Engineer: How does a binder grip a surface where charged side chains and polar loops surround small nonpolar patches? Burying polar groups costs energy unless they find new partners. Our target is a Cro/C1-type HTH DNA-binding domain-containing protein from Negativicutes, and our binder is a nanobody.

Target: MHVEKTATWGGECMTNTVELEIAIIRAGLRKKQVAEALGITKEGLRLKMNNKTEFTASEIATLYKLLNLNFESQQKIFFTQSVE

Starting nanobody: QVQLVESGGGLVQAGGSLRLSCAASGFTIINSTKRWYRQAPGKEREWVAAITAIDGSTYYADSVKGRFTISRDNAKNTVYLQMNSLKPEDTAVYYCNVERSVSGTYYEAYWGQGTQVTVSA

Structure prediction before any mutation:
Amino acid sequence: MHVEKTATWGGECMTNTVELEIAIIRAGLRKKQVAEALGITKEGLRLKMNNKTEFTASEIATLYKLLNLNFESQQKIFFTQSVE
Amino acid sequence: QVQLVESGGGLVQAGGSLRLSCAASGFTIINSTKRWYRQAPGKEREWVAAITAIDGSTYYADSVKGRFTISRDNAKNTVYLQMNSLKPEDTAVYYCNVERSVSGTYYEAYWGQGTQVTVSA
């Protein structure tokens, strides 16, 4: 049986919205430029940053590189939530 | 002492080319994402291009895509910006930037003094 769990809060991958915004500002980028680098719309980025939809693994890898995230920053921004 | 020094700016006519250099000393930039920014008079600083440390992937602002190329020479601790098909709207002071990871999630940002690029119509 399929049990509805939205990707927003019951899924494995979550984004710390505030910490991601801080990283974007630190890199001197606008959200539009981040969206361009990911190949998505600015609205699509807004939804992903607010946990309405998930970033793909490829998008997360691009953010690691574009934003120059060290390991600690990666863990602080992108985290998994246990569903036990 | 960490320094970034940009060079290669100047006056050029529209359609021309310039190559900017940013040489780093006192800190190896091999393991940092290297970035170019620009600031025109009365405008906010804007990002132009980046080259990543790991695989050398390049990223560009839409306004410069296809005209500008970022590259690096790790042996010279230097990052470059090749600017082709220059337009008057490219007129700005160009800055290079790197960040050094200090501890945890804390970074120090380093900026050069900037080099002026002026593109006449």
């Amino acid at each position: 049986m399929h049990v509805e769990k939205t990707a927003t809060w019951g899924g494995e991958c979550m984004t710390n919205t505030v910490e991601l915004e801080i990283a974007i500002i630190r890199a001197g980028l606008r959200k539009k430029q981040v969206a361009e680098a990911l190949g998505i719309t600015k609205e699509g980025l807004r939804l992903k940053m607010n946990n309405k939809t998930e970033f793909t693994a490829s998008e997360i890898a691009t953010l690691y590189k574009l934003l120059n995230l060290n390991f600690e920053s990666q863990q602080k921004i992108f985290f998994t939530q246990s569903v036990e | 002492q960490v320094q970034l020094v940009e060079s290669g700016g100047g006056l050029v006519q529209a359609g021309g080319s310039l190559r900017l250099s940013c040489a780093a000393s006192g800190f190896t930039i091999i393991n940092s994402t290297k970035r170019w920014y620009r600031q025109a008079p009365g405008k906010e600083r804007e990002w132009v291009a980046a080259i990543t440390a790991i695989d050398g992937s390049t990223y560009y602002a839409d306004s410069v895509k296809g005209r500008f190329t970022i590259s690096r020479d790790n042996a010279k601790n230097t990052v470059y910006l090749q600017m082709n098909s220059l337009k008057p709207e490219d007129t700005a002071v160009y800055y290079c930037n790197v960040e050094r990871s200090v501890s945890g999630t804390y970074y120090e940002a380093y900026w050069g003094q900037g080099t002026q690029v002026t593109v006449s119509a």

Analyst: All structures and outcomes here are computed predictions, untested by experiment. Numbering is sequential along each chain, with no antibody scheme, and every swap is in the binder.

Engineer: Give a verdict on Y59F in CDR2: tighter, looser, or the same?

Analyst: Much tighter, as predicted, so it becomes the running best. The ring still lies against target T62 and L66 and adds K65. Binder W47 gains target L66, and binder E99 hydrogen-bonds to target N68, while binder T33 loses its backbone-mediated bonds. Removing the hydroxyl probably makes the ring easier to bury in this largely nonpolar patch.

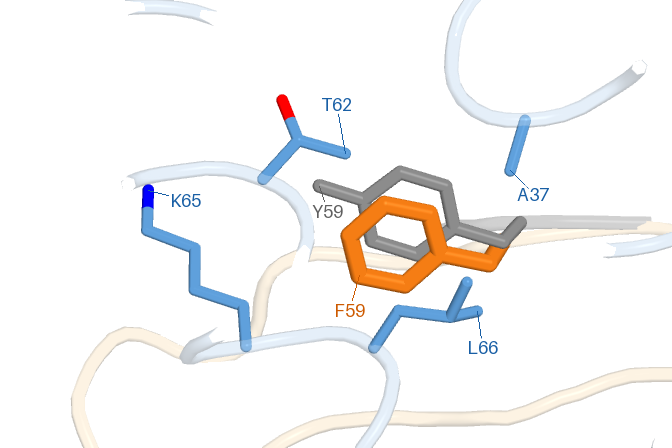
Y59F, with the old side chain gray, the new one orange, and target A37, T62, K65 and L66 blue. Here and below, any dashes link polar atoms that lie close in one sampled model; the discussion ignores those that don't recur across predictions.

Engineer: Does it bind better with R35Y in CDR1 and Y107W in CDR3?

Analyst: No, it is predicted to be far worse. Previously R35 hydrogen-bonds to target L66's backbone, while Y107 rests on target R26 and bonds to N68, N70 and S73. The variant has no reliable placement, so the new contacts are unknown.

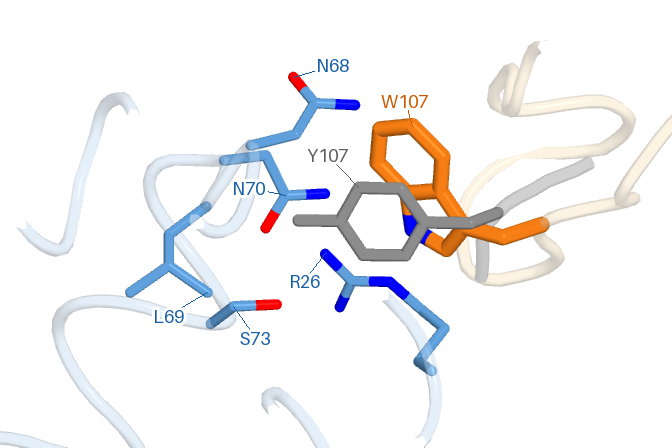
Y107W overlaid on the earlier pose, near target R26, N68, N70 and S73.

Engineer: How do T52F in CDR2 and Y106G in CDR3 affect the favourability of binding?

Analyst: It goes up in the prediction, and both carry forward. F52 touches target K65, as threonine does. Y106 has no stable contact, whereas G106's backbone hydrogen-bonds to target N70. Glycine's flexibility may help the loop settle, but neither swap is isolated.

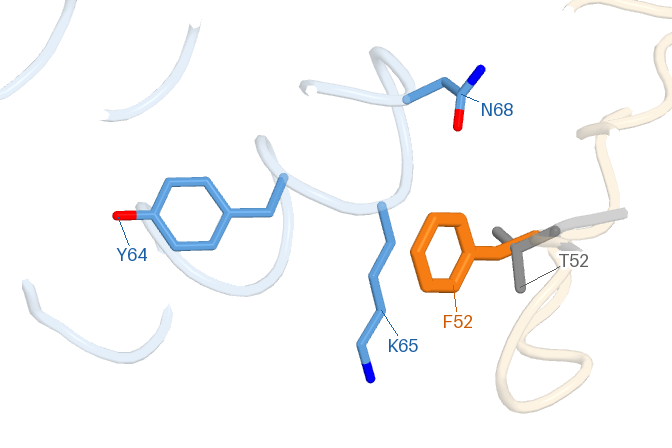
T52F beside target Y64, K65 and N68.

Engineer: True or false: the design with G106Q and Y107L binds about as well as the running best?

Analyst: False; predicted binding is far worse. Q106 loses the backbone bond to target N70, and L107 only grazes target N68, giving up tyrosine's packing and hydrogen bonds. Leucine has neither ring nor hydroxyl, which plausibly contributes.

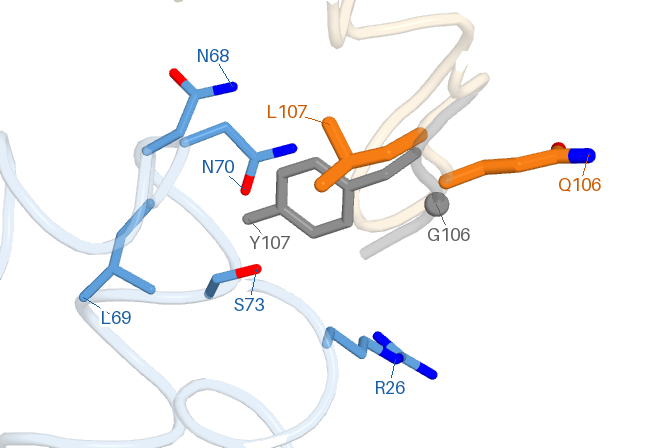
Y107L and G106Q beside target R26, N68, N70 and S73.

Engineer: Tighter, looser, or the same with T33F and R35Y in CDR1?

Analyst: Much looser, the prediction says. T33 hydrogen-bonds to target N68 and R35 to target L66's backbone; their replacements cannot be confidently placed. Bulky rings may suit these polar partners poorly.

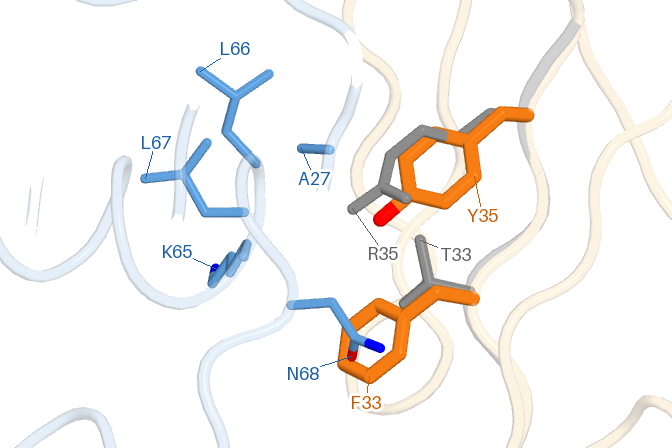
R35Y and T33F overlaid on the earlier pose, near target A27, L66 and N68.

Engineer: Is binding better with T33R and F59Y?

Analyst: No, it is computed to be far worse, with an uncertain pose. A long cation replaces the threonine at target N68, and the hydroxyl returns beside target L66. Tyrosine is already the poorer choice at 59, so arginine cannot simply take the blame.

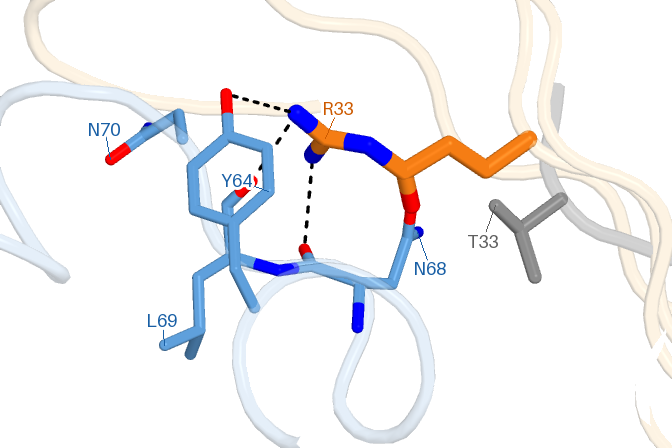
T33R beside target Y64, N68 and N70.

Engineer: What happens to favourability with S57R in CDR2 and R100I in CDR3?

Analyst: Predicted favourability falls steeply. In the running best, S57 hydrogen-bonds to target K65, while R100 only brushes target N68. No dependable pose emerges afterwards, though arginine at 57 might repel that lysine.

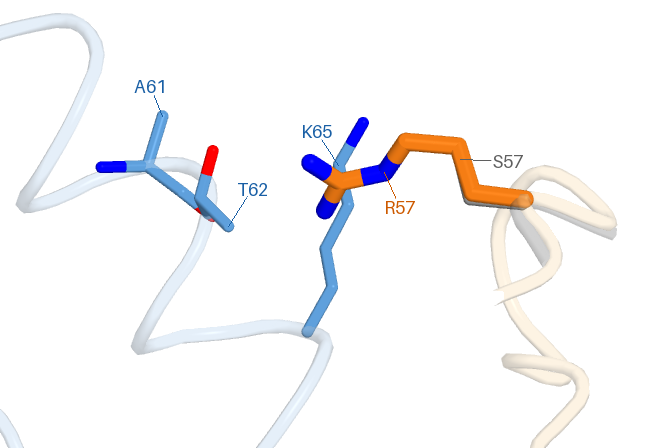
S57R overlaid on the earlier pose, near target A61, T62 and K65.

Engineer: Claim: D55I in CDR2 with Y107N roughly matches the running best. True or false?

Analyst: False; modelled binding is far weaker, and the placement is unclear. Isoleucine cannot replace D55's salt bridge to target K65, and asparagine is probably too short to span target R26, N70 and S73 as tyrosine does.

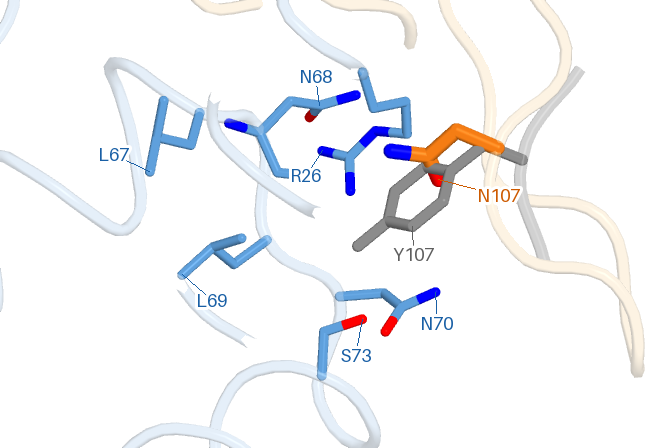
Y107N overlaid on the earlier pose, near target R26, N68, N70 and S73.

Engineer: Your verdict on D55S with Y107M?

Analyst: Predicted to be much looser, again without trustworthy contacts. Serine is polar but lacks the charge that pairs with target K65. Methionine offers bulk but no hydroxyl for the target loop around N70. Either loss could matter.

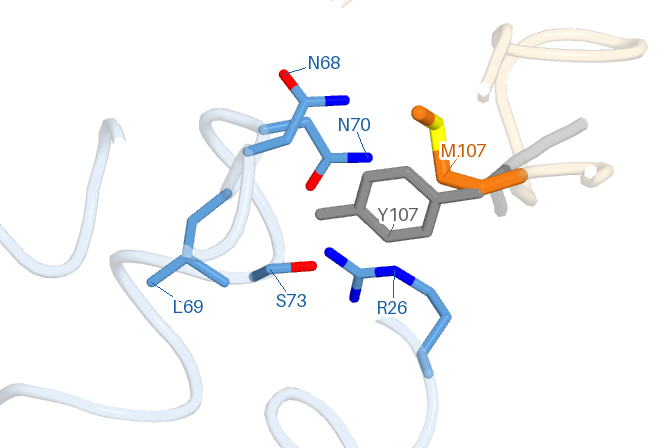
Y107M overlaid on the earlier pose, near target R26, N70 and S73.

Engineer: Does it bind better with R35F, S57R, R100S and V102I?

Analyst: No, far worse by prediction, with no settled pose. CDR3's R100 and V102 only skim the target beforehand, so suspicion falls more on replacing R35 and S57, which hydrogen-bond to target L66 and K65 respectively.

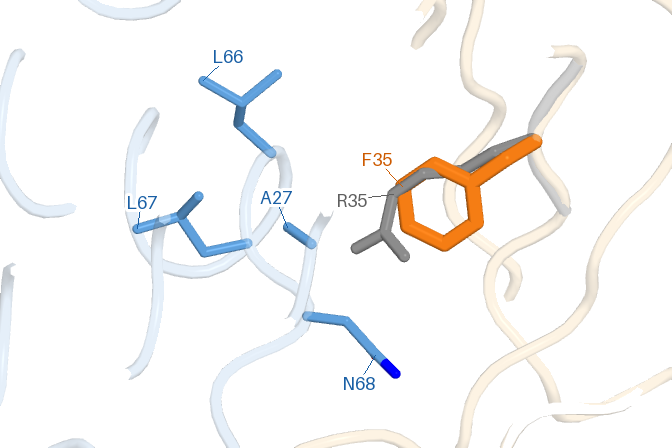
R35F overlaid on the earlier pose, near target A27, L66 and N68.

Engineer: How does favourability respond to R35L, S57D, F59W and G106I?

Analyst: It is predicted to drop sharply. The swaps replace the residues hydrogen-bonding to target L66, K65 and N70, and enlarge the ring against target T62. The new geometry is unresolved, so contacts cannot identify the cause.

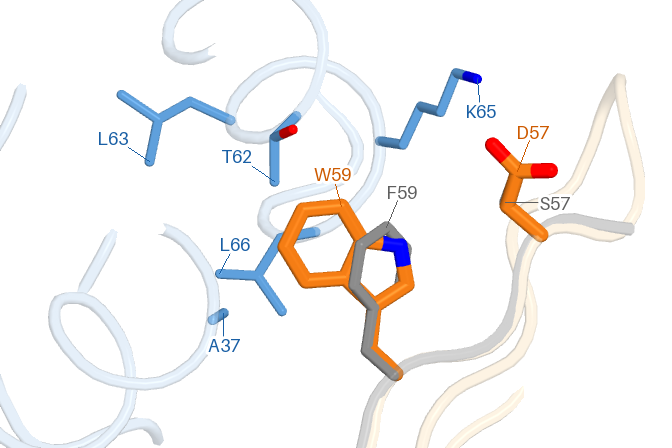
F59W and S57D overlaid on the earlier pose, near target T62, K65 and L66.

Engineer: True or false: D55F, F59W, T105G and Y107P leave binding about equal?

Analyst: False; expected binding is far worse, and the pose is doubtful. The design removes the charge facing target K65, the side chain touching target E72 and the tyrosine at target N70, and enlarges the ring at 59. Proline may also distort CDR3.

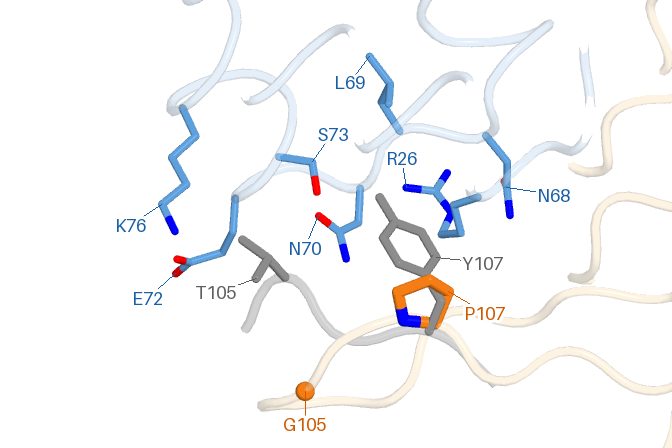
Y107P and T105G overlaid on the earlier pose, near target R26, N70, E72 and S73.

Engineer: F52I with R100G: tighter, looser, or the same?

Analyst: Much looser in the prediction. F52 leans on target K65, and R100 hardly reaches target N68. Those modest contacts explain little, and the new ones are uncertain. Glycine might make CDR3 too mobile, or branched isoleucine might fit badly.

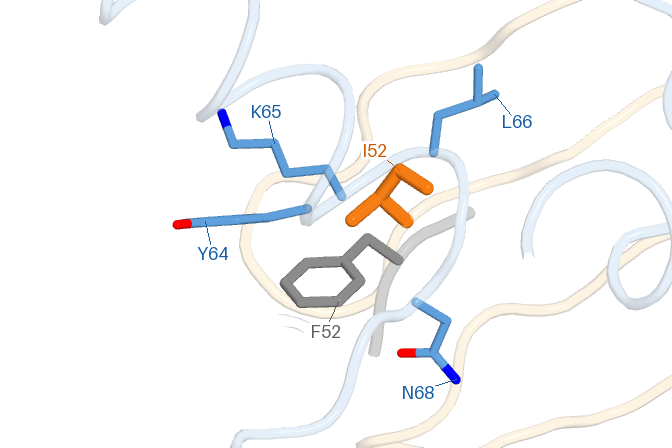
F52I beside target Y64, K65, L66 and N68.

Engineer: Do S57Y and F59I improve binding?

Analyst: No, predicted binding is far worse. S57 hydrogen-bonds to target K65, and F59 covers target T62, K65 and L66. Tyrosine may crowd this patch while isoleucine covers less, but no reliable pose confirms that.

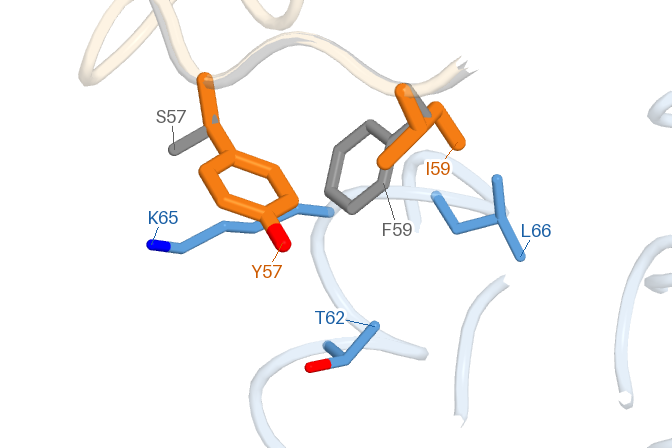
F59I and S57Y overlaid on the earlier pose, near target T62, K65 and L66.

Engineer: How is favourability affected by T33Q, F52S, I54L and F59L?

Analyst: Predicted favourability rises, making this the running best. In CDR2, L54 meets target Y64, whereas I54 has no steady partner. Binder Q33 still touches target N68 but hydrogen-bonds to K65's backbone instead. S52 and L59 keep touching target K65, though L59 gives up T62 and L66. Binder R35 and S57 lose their hydrogen bonds, while binder E44 gains a backbone bond to target R30. New nonpolar packing and glutamine's reach may outweigh the losses, but no single swap earns the credit.

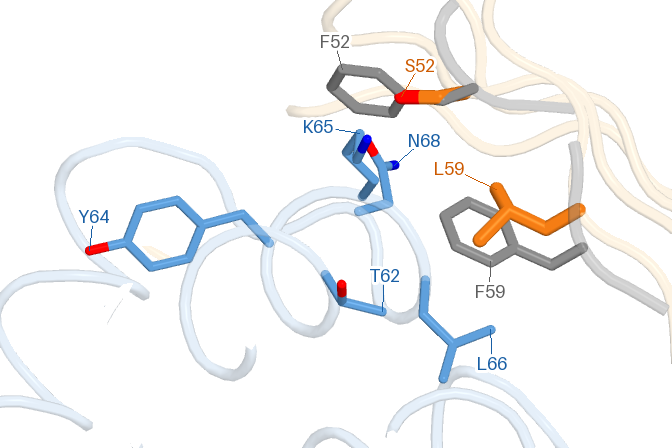
F59L and F52S beside target T62, Y64, K65 and L66.

Engineer: Claim: S101D in CDR3 and the running best bind about equally. True or false?

Analyst: False; the variant is predicted to bind worse. Both residues touch and hydrogen-bond to target N70, so that contact does not explain it. Binder T105 loses its contact with target E72; perhaps the added negative charge repels that glutamate.

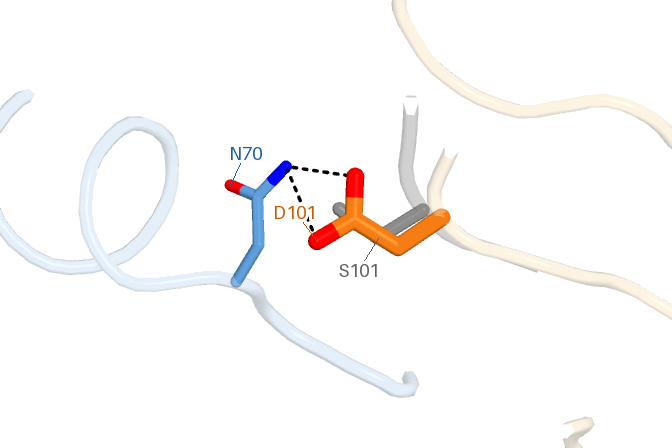
S101D beside target N70.

Engineer: Your verdict on S52R, S57G, E99K and G106L?

Analyst: Much looser, as modelled, with no credible placement. E99K reverses the CDR3 charge that pairs with target R26, and S52R puts a cation by target K65, so repulsion is plausible. S57 and G106 make only glancing contact beforehand, but may influence loop shape.

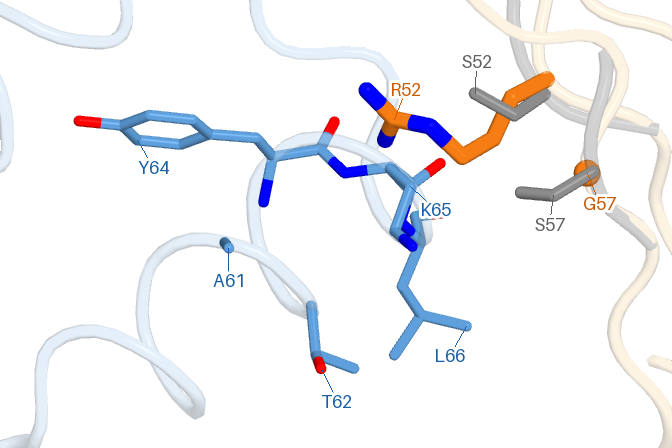
S52R and S57G overlaid on the earlier pose, near target T62, Y64 and K65.

Engineer: Which design is best overall?

Analyst: The one carrying T33Q, T52S, I54L, Y59L and Y106G relative to the start. It is predicted to bind far better, with a confidently modelled interface.

Final nanobody: QVQLVESGGGLVQAGGSLRLSCAASGFTIINSQKRWYRQAPGKEREWVAAISALDGSTLYADSVKGRFTISRDNAKNTVYLQMNSLKPEDTAVYYCNVERSVSGTGYEAYWGQGTQVTVSA

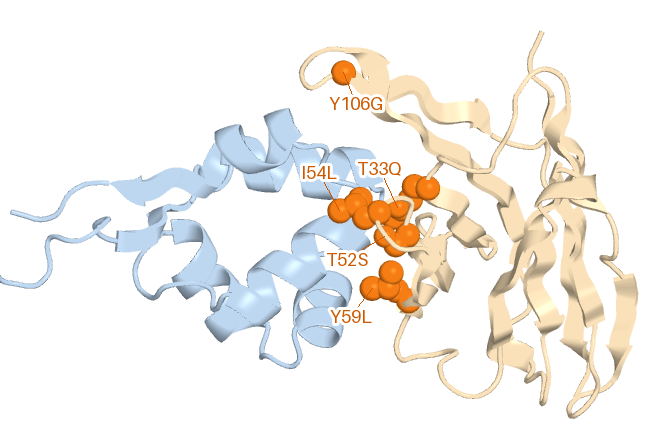
The final complex, with the target pale blue, the binder pale orange, and side chains that differ from the start as orange spheres.

Engineer: What does this target want from a binder?

Analyst: The predictions favour hydrogen-bonding partners for the target's N68 to N70 loop: tyrosine at binder 107 and neutral serine at 101, with flexible glycine at 106. They favour acidic side chains at binder 55 and 99, facing target K65 and R26. Around target Y64 and K65, the preferred combination has leucines at binder 54 and 59, serine at 52 and glutamine at 33. The binder's framework also takes part, though no swap tests it: aromatic Y37 and W47 cover target A27 to L29, and E46 pairs with target R30.

The predictions disfavour tyrosine at binder 59 and aspartate at 101, each tested alone. Evidence from combined swaps is less specific, but it argues against replacing binder Y107, R35, D55 or R100, and against adding positive charge opposite target K65 or R26.